The binder, a 64-residue helical miniprotein, covered a surface of very short patch repair endonuclease where aromatic side chains from a loop and a helix lay between charged residues. Nothing was measured in a laboratory: all structures and outcomes described here were computed predictions.

Target sequence: MPSKVAPSKYKPGTRSYTMSRIRGKETSIERLVRSYLFARGLRFRKNDKRYPGHPDVVLPKWRAMVFVNGCFWHMHEGCAKFSIPKSNVEFWTTKLTRNRQRDQEQGSKLRAMGWRVFTVWECQLDATHRDKTLDELYQAIIDPDCQDESIKAPIQTKE

Starting binder sequence: NLKKKLKKLKKLFKDTFDMLKEFKKMMKEARKAGNEKALEMLKEFKKDYLEYFEEKYEKIINSQ

Co-folded model of the target and the binder:
């Protein structure tokens, strides 16, 4: 199965073509997620600061919120994209641990308000994994009975 | 004693200078990539680091 040829790599009318037309020149993983969900027909508010944690995507129809987390900033342990910096270890460990705890507290507040809270990690959105991650996210959002908020597209450690 | 205090201050200032250079580098890369979320996080981290530096400085100055 051949891949699309750059620079005009997608056929008009395909999902891939639609995604390329929406993305423009940005590199933000938040924009990648929003563009995907929008192209799949979902409508949402973005960056709604009225909610705990300022969720990146708020989908009221589906009672769902999405956080798009950088692996370093949110201490994604076990991930190849996360490590504690080698200098100022005390500072970094304390700050990143507090950030992770704050993320958990904000998620709990949102769930107590009746929201489903999905988290998508930077490492799950690399070129290899993004299509599976985004489809899994979409399917979880549109299934109102889905209580499993984890996005399971893995980033496996080497053997 | 005063000699030990000065040694600790020298290290603290060197570590702080190196860390501020690292923040500047990371912010430049985040800006270049258009990664506004990373840039906001870096500004918060830098602010908290300066508070951490101030605490460390005061502990050294006030130690006996």
């Amino acid at each position: 199965m051949p891949s699309k040829v750059a620079p005009s790599k997608y056929k008009p009318g395909t999902r891939s073509y639609t995604m390329s037309r929406i993305r423009g020149k940005e590199t933000s993983i938040e924009r990648l997620v929003r563009s995907y969900l929008f192209a799949r027909g979902l409508r949402f508010r973005k960056n709604d600061k009225r909610y705990p944690g300022h969720p990146d995507v708020v989908l009221p129809k589906w009672r769902a919120m999405v956080f798009v987390n950088g692996c370093f900033w949110h201490m994604h342990e076990g991930c190849a994209k996360f490590s504690i910096p080698k200098s100022n270890v005390e500072f970094w460990t304390t700050k990143l641990t507090r950030n992770r705890q704050r993320d958990q507290e904000q998620g709990s507040k949102l769930r107590a308000m009746g929201w489903r809270v999905f988290t998508v990690w930077e490492c799950q959105l690399d070129a290899t994994h993004r299509d599976k991650t985004l489809d899994e996210l979409y399917q979880a959002i549109i299934d109102p009975d889905c209580q499993d908020e984890s996005i399971k597209a893995p980033i496996q450690t080497k053997e | 004693n005063l000699k030990k205090k000065l040694k600790k201050l020298k290290k603290l200032f060197k570590d702080t200078f190196d860390m501020l250079k690292e923040f500047k580098k990371m912010m430049k890369e985040a800006r270049k990539a258009g990664n506004e979320k990373a840039l906001e996080m870096l500004k918060e981290f830098k602010k908290d680091y300066l508070e951490y530096f101030e605490e460390k400085y005061e502990k050294i100055i006030n130690s006996q």

In the starting model, the binder's second helix placed M41, L42, F45, Y49 and Y52 along the patch formed by target W73, F91 and W92, joined by M19 and F23 from its first helix. Binder K37, E44, D48 and K56 formed salt bridges around this patch. Each trial made one change to the running best, initially the starting design, and only improvements were carried forward.

Versus the running best, M41K was predicted to bind about equally well. Lysine lay against target W73 as methionine had, probably through the hydrocarbon part of its side chain. The binder shifted, bringing its D15 backbone to target N88 and its D48 to target F91, without net benefit.

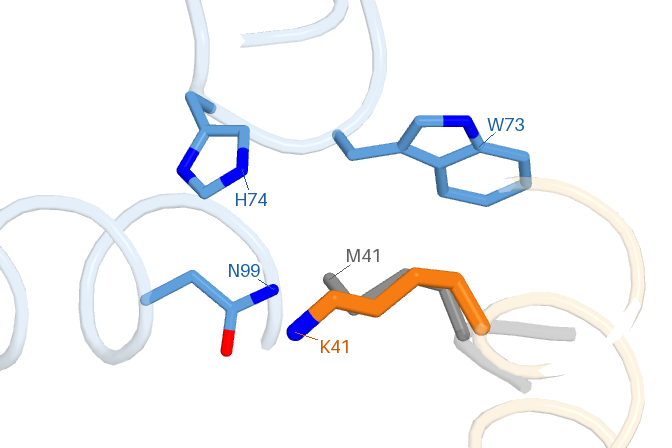
M41K beside target W73, H74 and N99, with the old side chain gray, the new one orange and target residues blue. In every panel, a dashed line is a polar contact in that particular model; the discussion ignores those that don't recur across predictions.

F45Q, when placed in the running best, seemed highly unfavorable to predicted binding. Phenylalanine had nestled among target W73, W92, K95, L96 and N99, whereas the glutamine variant could not be placed reliably on the target. A polar amide was presumably a poor substitute for a ring in this largely hydrophobic pocket.

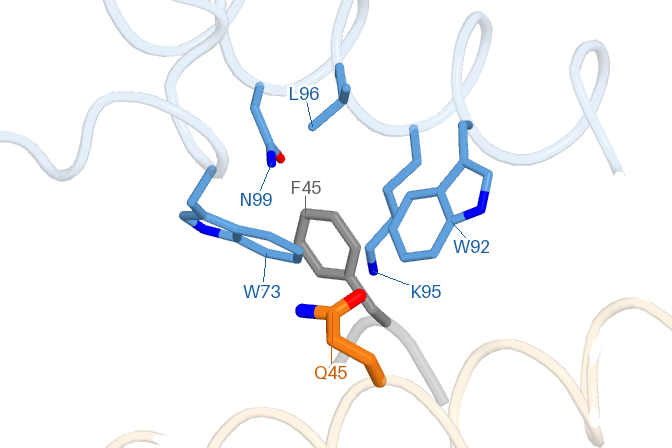
F45Q with target W73, W92, K95, L96 and N99.

When F45Y was introduced into the binder, modelled binding stayed about the same. Tyrosine kept the packing against target W73, W92 and K95 and hydrogen-bonded to N99, but no longer met L96. Binder K37 also lost its hydrogen bond to the target V68 backbone. The pocket appeared to accept either aromatic ring, and F45 stayed.

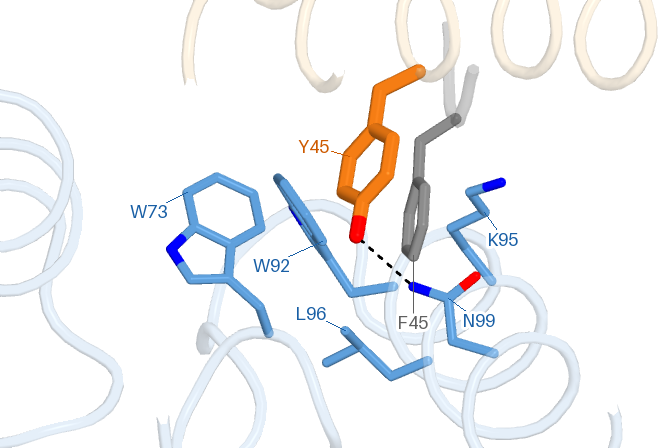
F45Y among target W73, W92, K95, L96 and N99.

Relative to the running best, M41H made the predicted interaction much stronger. Where methionine had touched target W73, histidine packed against both W73 and H74. Its flat ring may have fitted this aromatic loop better than the flexible chain of methionine or lysine. M41H was carried forward.

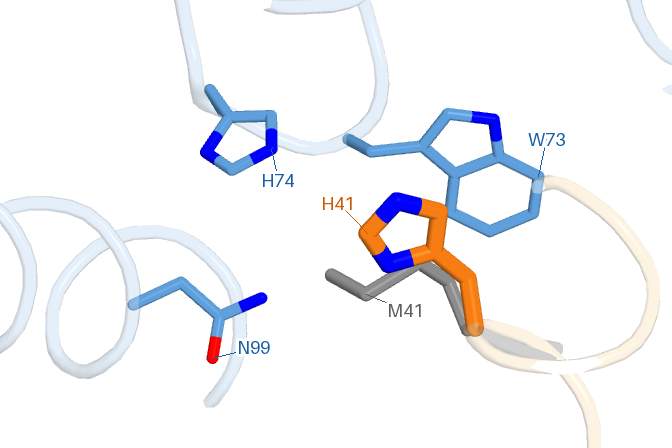
M41H near target W73, H74 and N99.

In the next prediction, K37E made binding weaker. Lysine had formed salt bridges with target E30 and D56 and a hydrogen bond to the backbone of V68. Glutamate gave these up and set a negative charge near E30, suggesting that this acidic site called for a positive partner.

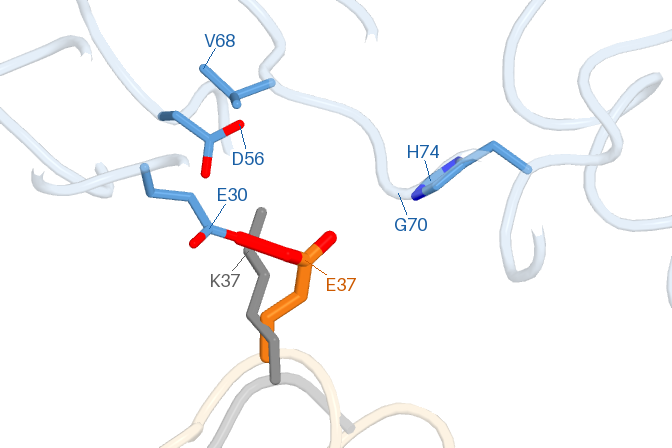
K37E with target E30, D56, V68, G70 and H74.

Versus the running best, Y52F bound about equally well in the model. Phenylalanine rested on target E90 and F91 just as tyrosine had, so the hydroxyl seemed dispensable. A contact between binder A38 and target W73 lapsed without evident cost.

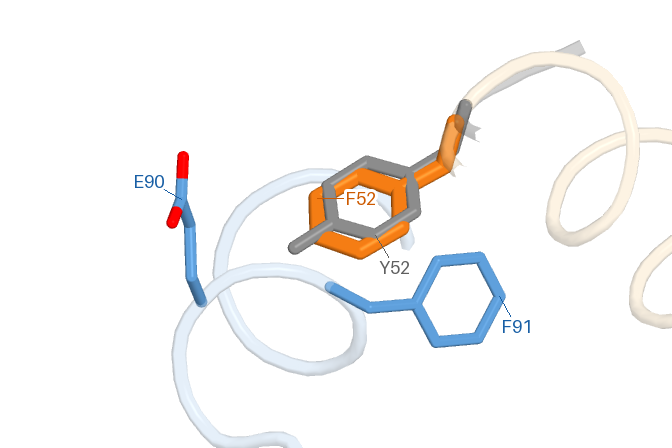
Y52F beside target E90 and F91.

K25R appeared inconsequential for predicted binding. On the binder's first helix, lysine had only grazed the target's M19. Arginine reached target R15 and packed against it, but this also brought like charges together, and the effects may have cancelled.

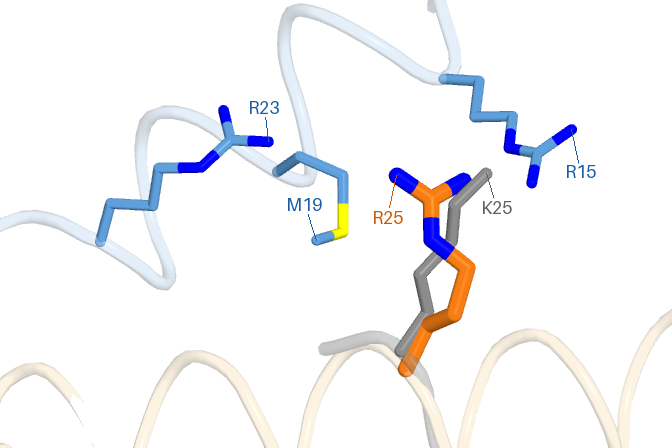
K25R near target R15, M19 and R23.

When E44L was introduced, computed binding weakened sharply. Glutamate had lain along target K95 and formed salt bridges with K95 and R102. Leucine made no lasting contact with the target, and binder Y52 came away from target F91. A hydrophobic side chain apparently could not replace charge pairing at this basic site.

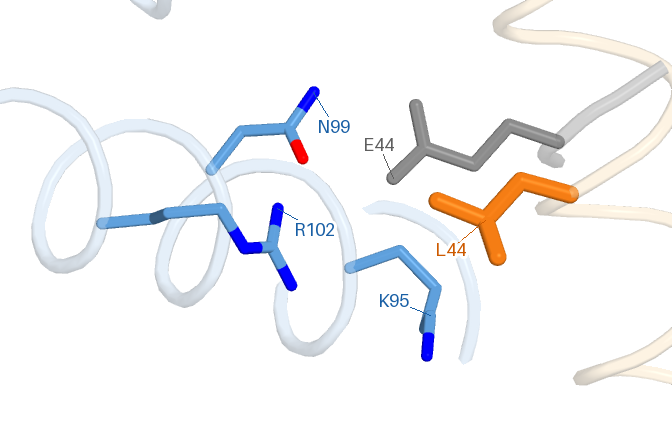
E44L with target K95, N99 and R102.

Relative to the running best, A38E made the modelled interaction much weaker. Alanine, on the second helix, had sat against target W73, while glutamate ended up near the similarly charged target E122. The binder moved, gaining contacts with target N88 and F72 but losing the salt bridges from its E44 to target K95 and R102. Both repulsion and added bulk could have contributed.

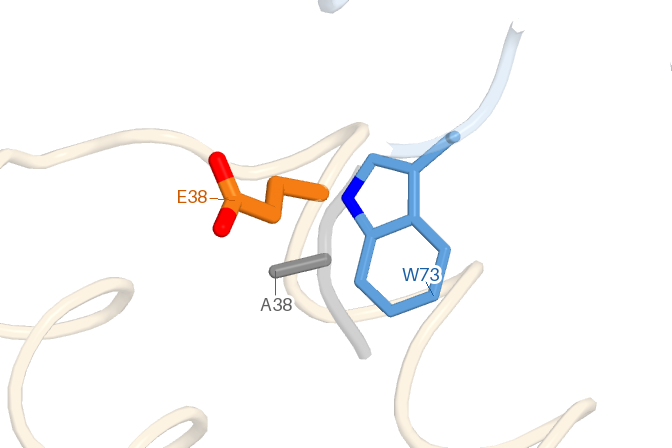
A38E beside target W73.

By prediction, Y49I made binding much weaker. Isoleucine still touched target F91, as tyrosine had, but the binder settled differently. Although its D48 gained contact with F91, its M19, K37 and A38 parted from target W92, V68 and W73, respectively. A shorter, branched side chain may have been unable to seat the helix as the ring did.

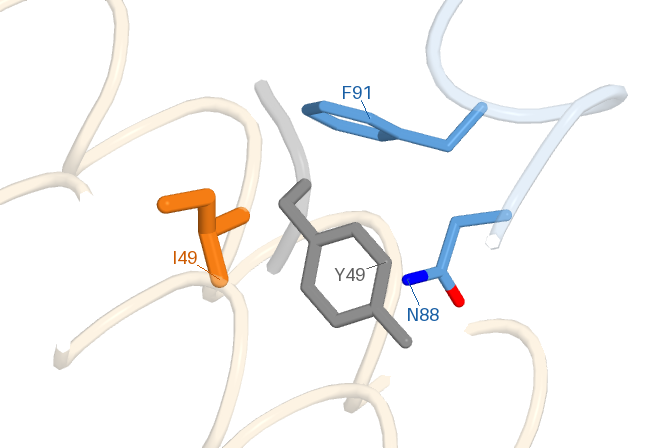
Y49I with target N88 and F91.

Versus the running best, A38Y was expected to bind far worse. Tyrosine preserved alanine's contact with target W73, so the contacts alone did not explain the loss. The binder was displaced, however, as it had been with glutamate, which suggested little room at this position for a large side chain, charged or neutral.

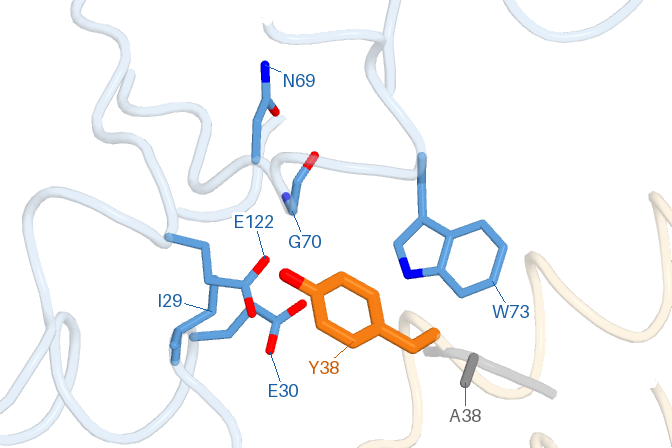
A38Y with target I29, E30, N69, G70, W73 and E122.

Placed in the running best, H41N seemed unfavorable to computed binding. Asparagine retained target W73 but lost H74. The binder shifted, picking up contacts with target N88 and F91, while its A38 left W73 and its E44 and D48 stopped packing against K95. Polarity alone apparently did not reproduce what the histidine ring supplied.

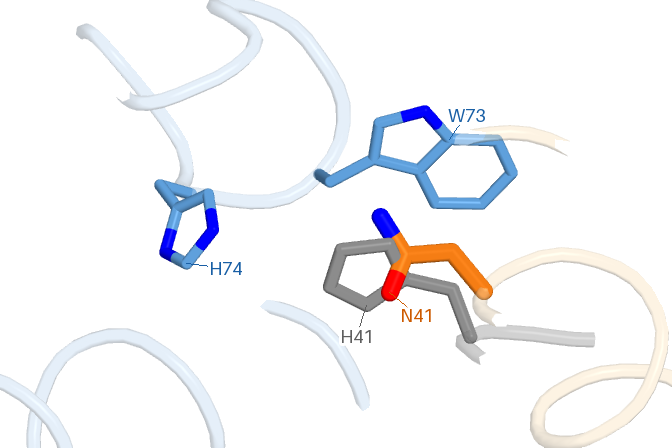
H41N beside target W73 and H74.

With E44S introduced into the binder, predicted binding weakened greatly. Serine hydrogen-bonded to target K95, but glutamate's packing and its salt bridges to K95 and R102 were gone. Taken with the leucine result, this pointed to a need for negative charge on a side chain long enough to reach these basic residues.

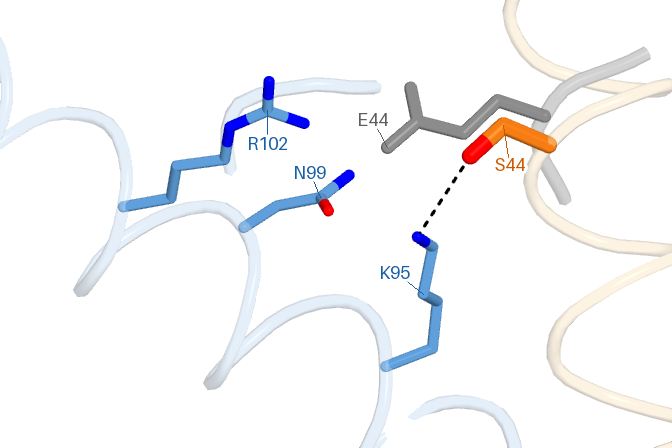
E44S near target K95, N99 and R102.

Relative to the running best, H41S made the computed interaction much weaker. Serine merely brushed target W73 and did not reach H74. Binder A38 also lost W73, and binder K37 lost its packing on target E30 and its hydrogen bond to V68. The smallest residue tried at position 41 probably offered the aromatic loop too little surface.

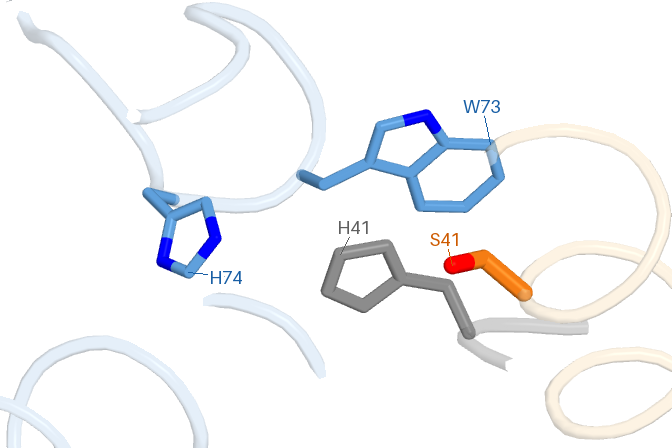
H41S with target W73 and H74.

In the following prediction, N35D made binding stronger. This residue, in the loop between the binder's helices, had lightly touched target I22 and G24. Aspartate instead lay near target E30, a pairing of like charges that did not explain the gain. Elsewhere, binder Y52 left target E90, while the binder's D15 backbone hydrogen-bonded to target N88 and its M26 met target W73, so the benefit may have been indirect. N35D joined M41H in the running best.

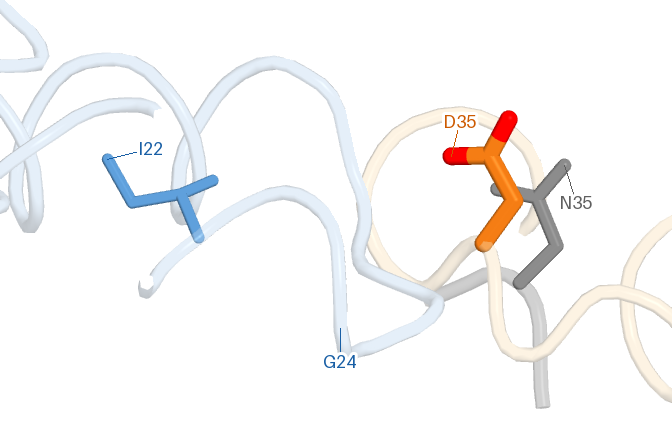
N35D near target I22 and G24.

Versus the running best, K46S was predicted to bind better. Neither lysine nor serine at this second-helix position made a persistent contact with the target. Binder M26 gained packing against target W92, which may have helped, although the contacts did not show how the change brought this about. K46S was also carried forward.

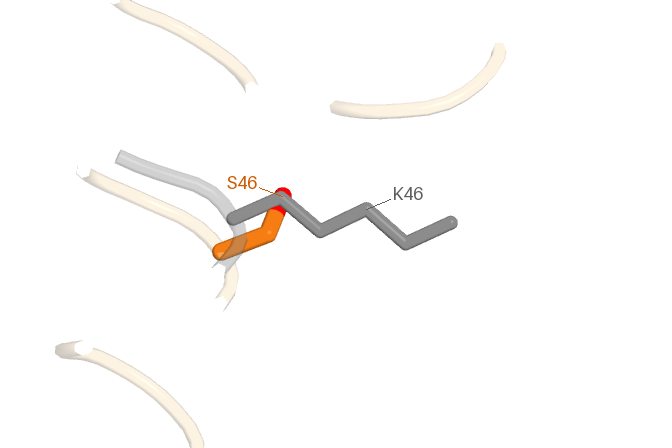
K46S, with no target residue close enough to be drawn.

In that background, Y49V appeared highly unfavorable to modelled binding. Tyrosine had packed against target N88 and F91 and hydrogen-bonded to N88, but valine kept only F91. The links from the binder's D15 backbone to target N88 and from its M26 to target W92 also disappeared. Like isoleucine, valine probably lacked the reach and flat surface of tyrosine.

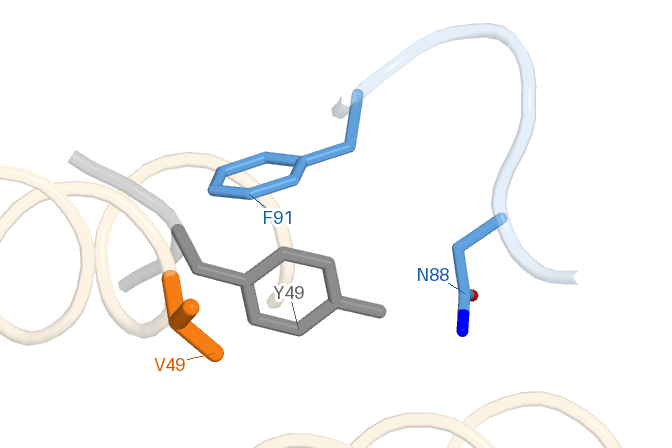
Y49V beside target N88 and F91.

When Y52W was introduced, predicted binding stayed about the same. Tryptophan leaned on target F91 as tyrosine had, and its larger ring system found no further partner. As with phenylalanine, one aromatic residue seemed to serve as well as another here, and Y52 was retained.

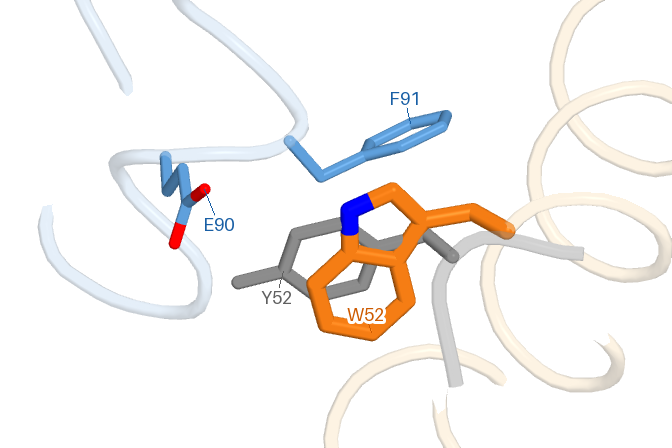
Y52W with target E90 and F91.

The best design overall was N35D/M41H/K46S. It was predicted to bind far better than the starting design, and its interface was modelled with confidence.

Final binder sequence: NLKKKLKKLKKLFKDTFDMLKEFKKMMKEARKAGDEKALEHLKEFSKDYLEYFEEKYEKIINSQ

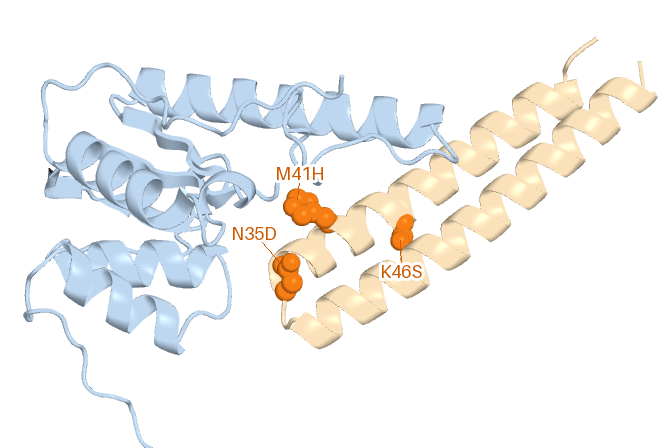
The whole final complex, with the target pale blue, the binder pale orange and the side chains of N35D/M41H/K46S as orange spheres.

Overall, the predictions favored a binder that covered target W73, F91 and W92 with rings, supported by binder M19, F23, M26 and L42. On the binder, position 45 accepted phenylalanine or tyrosine but not glutamine, position 49 strongly preferred tyrosine to isoleucine or valine, and position 52 tolerated every aromatic residue tried. Histidine was the best residue tried at 41, although in the final model it packed only against target W73, so contact with H74 may not have been the whole reason. Aspartate at 35 and serine at 46 were also favored, possibly through indirect effects.

Around this core, the predictions favored complementary charges: lysine at binder position 37 for target E30 and D56, and glutamate at 44 for target K95 and R102. Salt bridges from binder D48 to target K95 and from binder K56 to target E90 were present but untested. The changes they disfavored were reversing the charge at 37, removing it at 44, enlarging the alanine at 38, and trading the rings at 41, 45 or 49 for smaller, non-aromatic side chains.